# Reshaping a nanobody against a FabA-like domain

The starting design is a nanobody (VHH) modelled against a FabA-like domain protein from Spirochaetales, with all three CDR loops and part of its framework touching the target.

Target sequence: MESETIRENLPQRIERDALIDLLPHKGKMFLLSRVTQHDTEAHTITSEYDITPECIFYEAASDGVPTWAGFEFMAQGISALTGITNKTLGRYPRPGFILSVSKFKAAVPYLKSGTTIVMKIKEDYRAEMTYSYNCELFASASDGEPAVSSTITVMETEDIMNLFKDE

Starting design: QWQLVESGGGLVQAGGSLRLSCTASGFTSSIVIMGWYRQTAGNEREWVAFIFNGGDTIYADSVKGRFTISRDNAKNTVYLQMNSLKPEDTAVYYCAAFAGLRGLYSWGQGTPVTVSS

Co-folded model of the target and the binder:
């Protein structure tokens, strides 16, 4: 019936309830509280997550989340950018998966409960169906240095039967 | 679907070494991160070491310099070389794997390690 979606202009600040419809993650695996800035032409996004003991990665002994899990918070920032881009351009969602996480660095072992972490994502390059992103995670909005940084490479494909992951 | 099989646990004297391995099967996609948790009686699981498919590693402070994690991406296998073992390292060690943006993860059955003083 309909072969494409309607273009939408999304606000810069997008709260959790509106983000749920843009991402495939559900329940405790949904690790975004909001988007505060996006630029679909420059391929950048800033997202935030309010750490609470309900986080799937939460550890009571440290009262926080280990920074190795930072790759998933940053990956969900990428998913939000992709979802916003598709809505803005009137495109159907395209399935994707992580090919690699490289140059991973963590300056601290834990991110404390009761804080809001900030993910800043910028596309580095793209080649065919492969997209590379420079990702930074800040322990607070006022920090000048990232607590976690990495390069995350994802693959998008129109042929869902060739994906490594089920859809 | 996902199966994680740990091996290499056992009884060892303090100061000794053990090498754990974990093989993941049943996957149709790349495993982004693999690693190890451990759990002592009456406590929550704590992470020990993780390795990304790009080769970067991260260690808990309590094991830095004593434990080394490595992986064989072609076999979806992760190894934990545990040196200079202490009685405090006594725990059940669990393998964990995560497969990317969908947040798929799994845990193994665990392999017990006992370090005697």
């Amino acid at each position: 019936m309909e072969s494409e979606t309607i273009r939408e202009n999304l606000p810069q600040r997008i709260e959790r309830d509106a983000l749920i419809d843009l991402l495939p993650h559900k329940g405790k695996m949904f690790l975004l509280s909001r988007v505060t800035q996006h630029d679909t032409e420059a391929h950048t996004i800033t997202s935030e997550y309010d750490i609470t003991p309900e986080c799937i990665f939460y550890e009571a002994a440290s009262d926080g989340v280990p920074t190795w899990a930072g790759f998933e918070f940053m990956a969900q920032g990428i998913s939000a950018l992709t979802g916003i881009t598709n809505k803005t351009l009137g495109r159907y969602p395209r399935p994707g998966f992580i090919l690699s996480v490289s140059k991973f660095k963590a300056a601290v072992p834990y991110l404390k409960s009761g804080t809001t972490i900030v993910m800043k994502i910028k596309e580095d390059y793209r080649a065919e169906m492969t997209y590379s992103y420079n990702c930074e995670l800040f322990a607070s909005a006022s920090d000048g240095e990232p607590a976690v940084s990495s390069t995350i490479t994802v693959m998008e494909t129109e042929d869902i039967m060739n994906l490594f992951k089920d859809e | 679907q996902w199966q994680l099989v740990e091996s290499g646990g056992g009884l060892v004297q303090a100061g000794g070494s053990l090498r754990l391995s974990c093989t993941a099967s049943g996957f149709t996609s790349s495993i982004v991160i693999m690693g190890w948790y451990r759990q002592t009686a009456g406590n929550e699981r704590e992470w020990v070491a993780f390795i990304f498919n790009g080769g970067d590693t991260i260690y808990a402070d309590s094991v830095k310099g004593r434990f080394t994690i490595s992986r064989d991406n072609a076999k979806n296998t992760v190894y934990l070389q545990m040196n200079s073992l202490k009685p405090e390292d006594t725990a059940v060690y669990y393998c964990a794997a995560f497969a990317g943006l969908r947040g798929l993860y799994s845990w193994g059955q665990g392999t017990p390690v006992t370090v005697s003083s």

The binder's Y37, W47, F50, I58 and F98 gather around target W68, while its V32, I33 and F52 meet target F71. CDR2 hydrogen-bonds to the target backbone between L99 and F104, and CDR3 rests L101 against target A75, F97 and I98. Numbering is sequential along each chain, without an antibody scheme.

All structures and effects on binding here are computed, not measured.

## 1. D56Y

The D56Y variant is predicted to associate far less readily than the starting design, which remains the baseline. In CDR2, D56 hydrogen-bonds to the backbone of target K103 and F104. Tyrosine probably cannot replace that compact carboxylate, though the variant has no reliable pose to inspect.

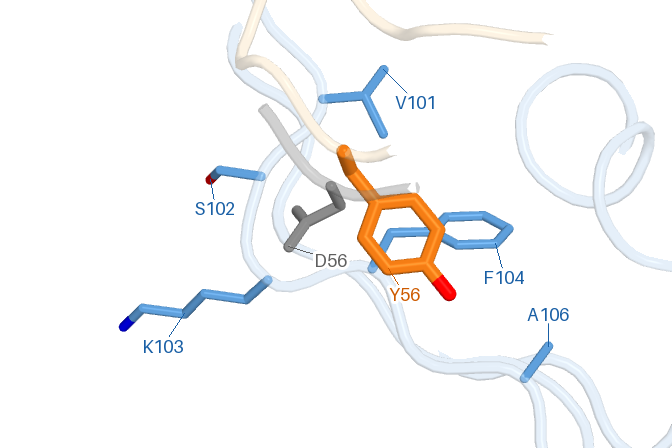
D56Y near target K103 and F104, with the old side chain gray, the new one orange and target residues blue. Only one of the repeated predictions is pictured each time, with dashes for its possible hydrogen bonds; the text counts only contacts that most of the models share.

## 2. Y105V

For the Y105V variant, predicted affinity holds about steady, and the baseline stays. The CDR3 tyrosine touches target M29 and I56, whereas valine makes no lasting contact, suggesting that this packing contributes little.

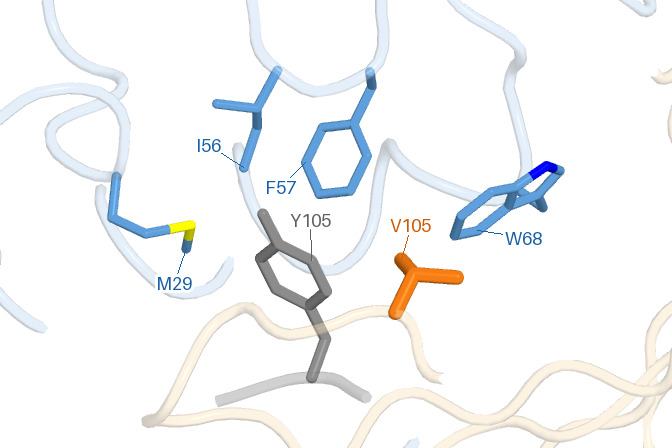
Y105V with target M29 and I56.

## 3. I33V

Following I33V, the modelled complex shows improved binding, and the swap is kept. This CDR1 residue meets target W68 and F71 both before and after. One carbon fewer may fit these rings more comfortably, but the contacts alone do not explain the gain.

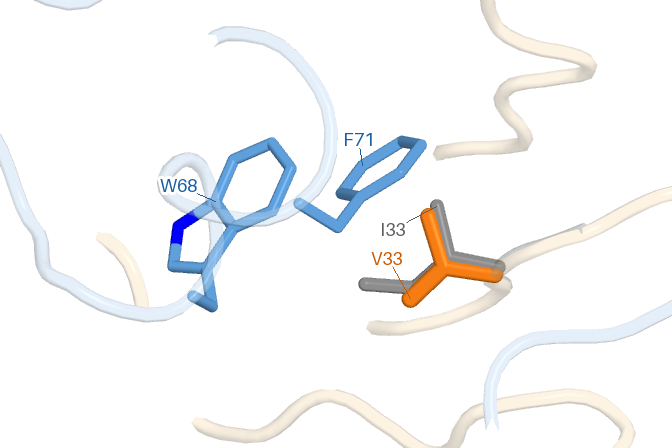
I33V beside target W68 and F71.

## 4. V33I and Y105D

Carrying V33I and Y105D, the binder is expected to attach about as firmly as the baseline, and neither swap is kept. Isoleucine still meets target W68 and F71, aspartate gives up target M29, and binder S30 loses its hydrogen bond to target I98. Undoing the previous gain has no evident cost here, which these contacts leave unexplained.

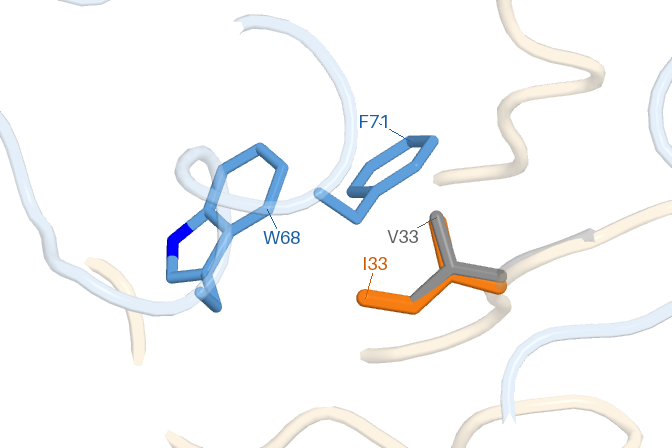
V33I beside target W68 and F71.

## 5. Y105S

The computed effect of Y105S on binding is roughly neutral, so tyrosine stays. Serine lets go of target M29, again suggesting that position 105 bears little load.

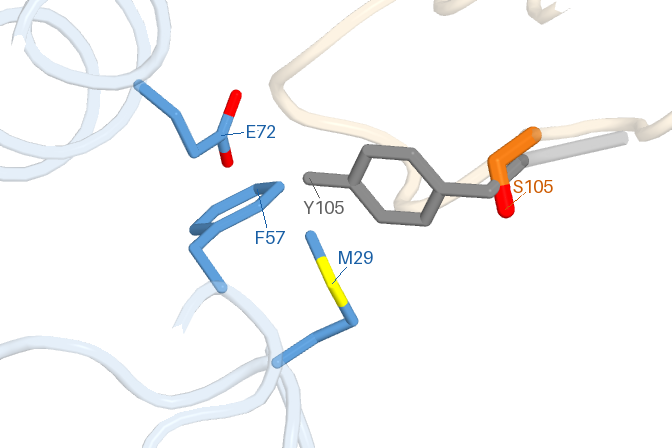
Y105S with target M29, F57 and E72.

## 6. S30Y and L104P

The variant with S30Y and L104P is predicted to associate more readily and becomes the baseline. In CDR1, position 30 trades a hydrogen bond to the target's I98 backbone for packing against its F97, L163 and F164, a hydrophobic patch suited to a ring. Binder F27 also gains contact with target E167, and binder L101 with target H25 and Q76.

Position 104 has no stable target contact either way, but proline could stiffen CDR3. Neither swap can take sole credit.

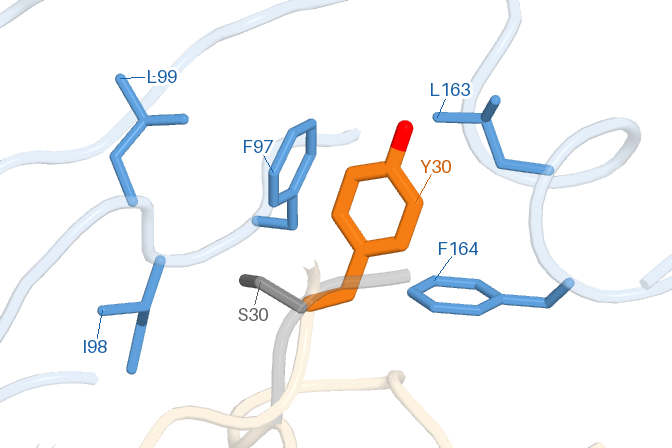
S30Y near target F97, L163 and F164.

## 7. N53D

For the N53D variant, predicted affinity declines, so asparagine stays. In CDR2, N53 hydrogen-bonds to the backbone of target L99 and V101, while aspartate keeps only the V101 bond. Binder V32 also loses target F71. An amide can donate a hydrogen bond to a backbone carbonyl and a carboxylate cannot, which probably matters along this strand.

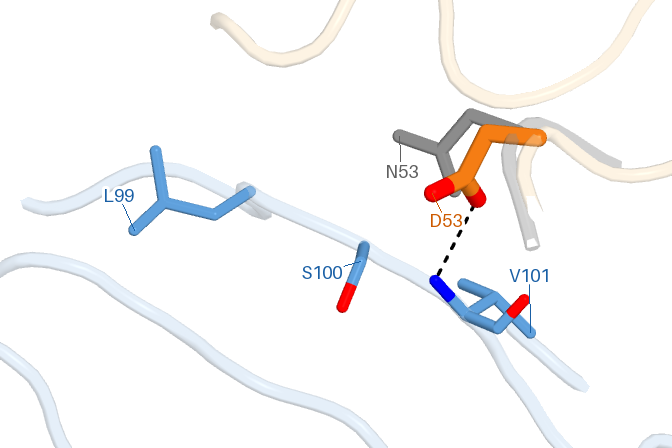
N53D alongside target L99, S100 and V101.

## 8. I58F

Following I58F, the modelled complex shows greatly impaired binding, and the swap is dropped. The ring keeps isoleucine's contact with target W68 and adds target F104, but backbone hydrogen bonds from binder W47 to target E59 and binder G54 to target V101 disappear. The added bulk may shift CDR2 and the adjoining framework out of position.

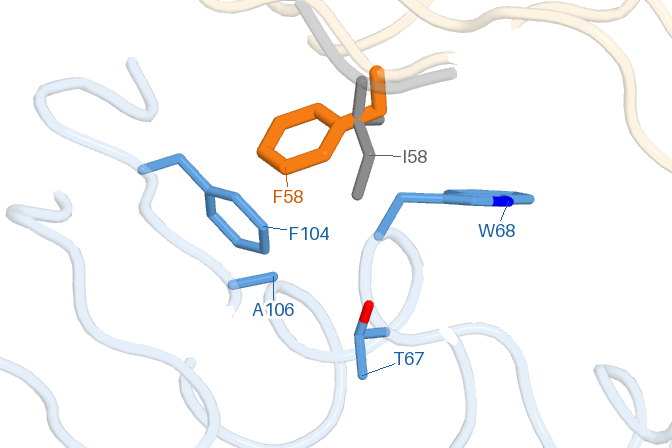
I58F near target W68 and F104.

## 9. Y30L

Carrying Y30L, the binder is expected to attach with about equal firmness, so tyrosine remains. Leucine retains target F164 and picks up L99 in place of F97 and L163, suggesting that this patch also accepts an aliphatic side chain. Packing of binder F27 against target E167 and binder L101 against target H25 vanishes without evident cost.

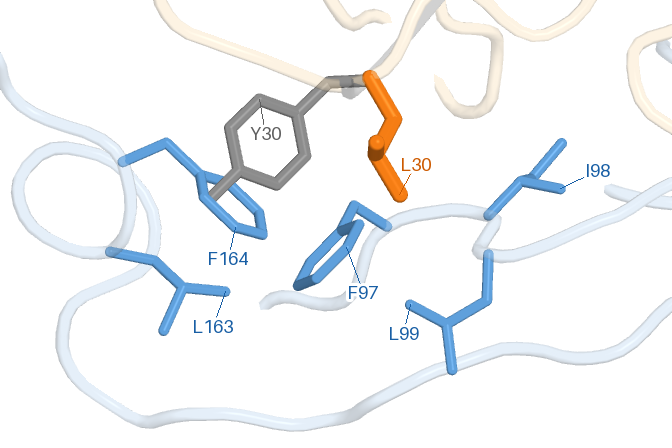
Y30L with target F97, L99, L163 and F164.

## 10. G54T

The computed effect of G54T is unfavorable for binding, and glycine stays. Threonine still hydrogen-bonds to the target's V101 backbone and adds packing against V101 and S102, but binder W47 loses its bond to target E59. A branched residue may strain a CDR2 turn that glycine adopts easily.

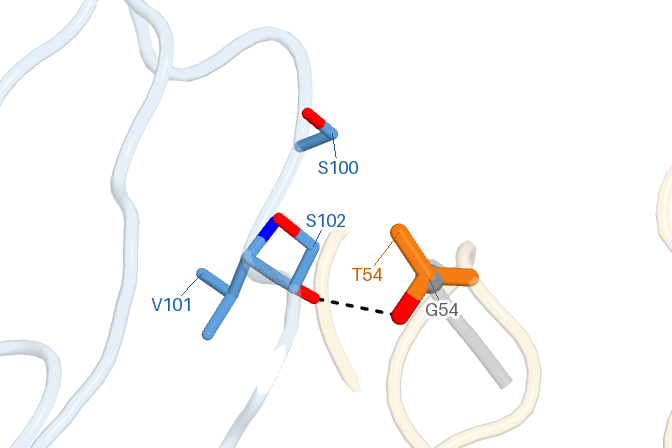
G54T alongside target S100, V101 and S102.

## 11. D56V and R102K

The variant with D56V and R102K is predicted to associate far less readily, and both swaps are dropped. Valine touches target F104 but forfeits aspartate's bonds to the K103 and F104 backbone, and binder G54 loses its bond to target V101. In CDR3, lysine meets target F164 instead of P24 and P95. The lost aspartate is a plausible cause, given trial 1, but the two effects are not separated.

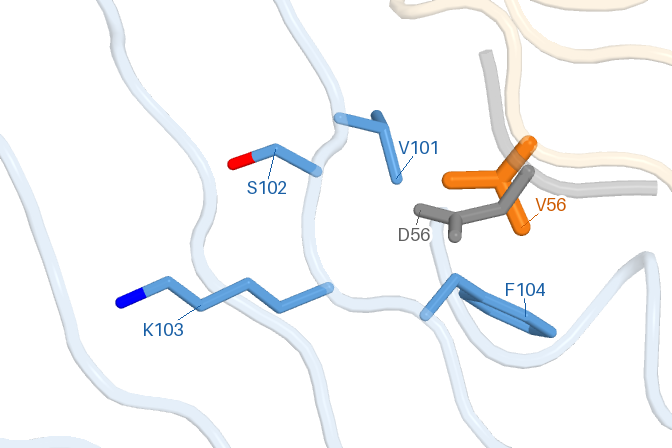
D56V near target K103 and F104.

## 12. R102G

For the R102G variant, predicted affinity improves, giving a new baseline. Arginine's packing against target P24 and P95 gives way to a hydrogen bond from the glycine backbone to target E72. Removing the long side chain may let CDR3 settle where its backbone can reach that glutamate.

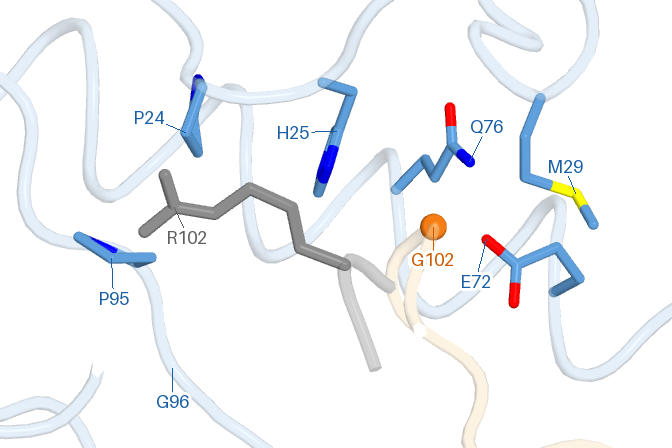
R102G with target P24, E72 and P95.

## 13. G100Y

Following G100Y, the modelled complex shows severely impaired binding, so the baseline stands. Glycine only grazes target F71, E72 and I98. Tyrosine packs against target E72, A75 and I98 and hydrogen-bonds to H25, S79 and the A75 backbone. However, the binder's own L101 loses its bond to target H25 and its packing against A75. The ring appears to win its contacts by displacing its neighbour.

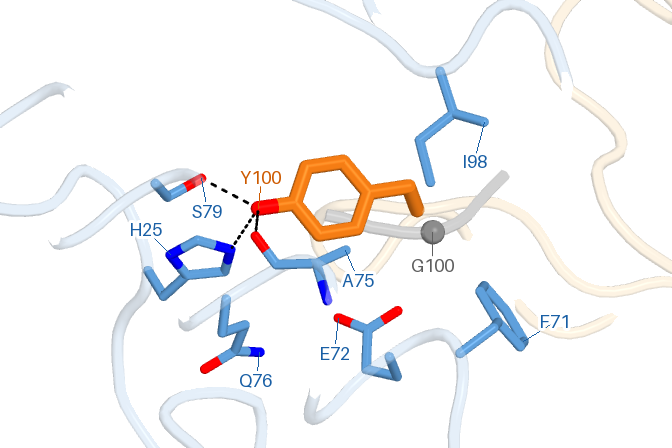
G100Y among target H25, E72, A75, S79 and I98.

## 14. V32W

Carrying V32W, the binder is expected to attach much less firmly, and valine stays. Valine fits against target F71, I98 and V101, whereas tryptophan retains only I98. Framework and CDR3 contacts also rearrange, suggesting that the indole is too large for this spot and shifts the binder.

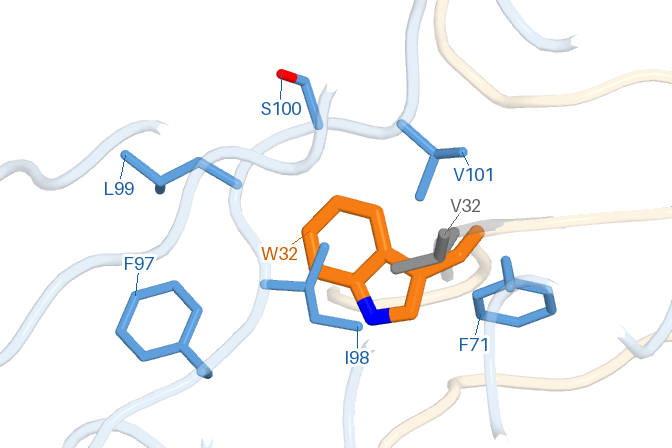
V32W near target F71, I98 and V101.

## 15. D56R and G100I

The computed effect of D56R with G100I is strongly unfavorable for binding, and neither is kept. No dependable pose emerges, so the new contacts are unknown. Arginine may forfeit aspartate's bonds to target K103 and F104, and isoleucine may crowd the space by target F71, E72 and I98.

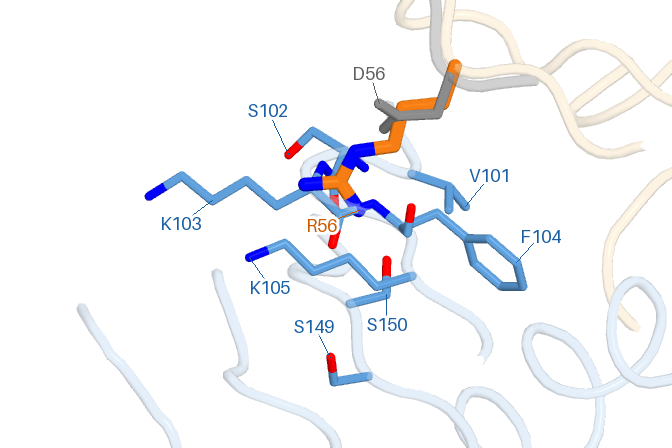
D56R laid onto the earlier design's pose, near target K103, F104 and K105.

## 16. L101W

The L101W variant is predicted to associate about as readily as the baseline, so leucine stays. Tryptophan retains target A75, F97 and I98 and the bond to E72, reaches I78, S79, G96 and V154, and hydrogen-bonds to the A75 backbone. It also loses target H25, so gains and losses may cancel.

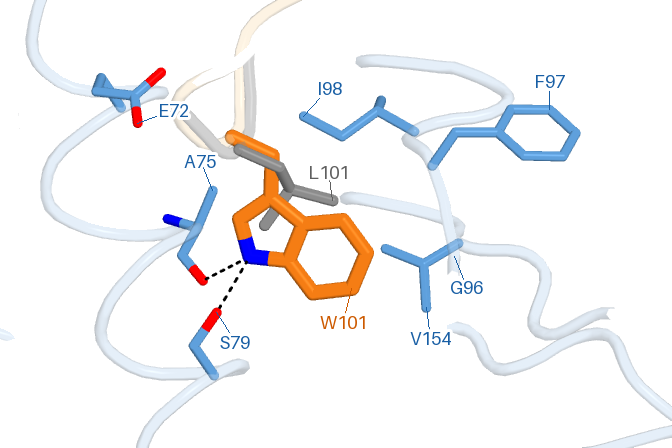
L101W among target A75, S79, F97, I98 and V154.

## The final design

The best design, from trial 12, carries S30Y, I33V, R102G and L104P. It is predicted to bind far better than the start, with a confidently modelled interface.

Final sequence: QWQLVESGGGLVQAGGSLRLSCTASGFTSYIVVMGWYRQTAGNEREWVAFIFNGGDTIYADSVKGRFTISRDNAKNTVYLQMNSLKPEDTAVYYCAAFAGLGGPYSWGQGTPVTVSS

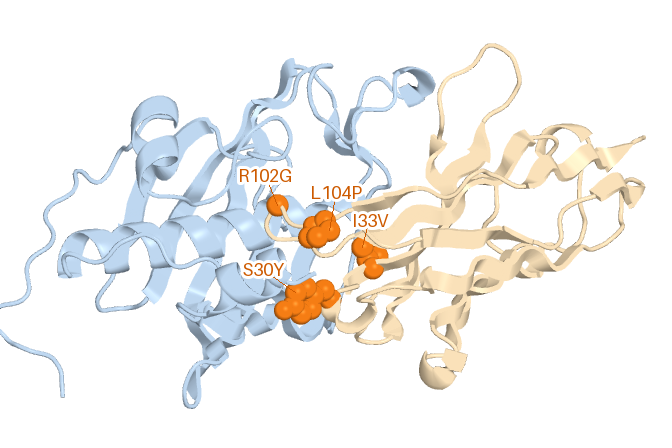
The final complex, with the target pale blue, the binder pale orange and side chains that differ from the start as orange spheres.

## What this target wants

The predictions favor close hydrophobic packing around target W68 and F71, with modest branched side chains at binder V32, V33 and I58. The binder's aromatic Y37, W47, F50, F52 and F98 complete that surface, though no trial tests them.

Along the target backbone from L99 to F104, they favor the hydrogen-bonding set in CDR2: an amide at 53, glycine at 54 and aspartate at 56. In CDR3, they favor glycines at 100 and 102 flanking leucine or tryptophan at 101. Tyrosine or leucine at binder position 30 suits the patch around target F164, at least alongside binder P104, while position 105 tolerates varied chemistry.

The swaps to avoid, by these predictions, are large rings at binder positions 32, 58 and 100, and replacements that disturb the CDR2 hydrogen bonds. Extra contacts often fail to help when they come at the expense of existing backbone bonds.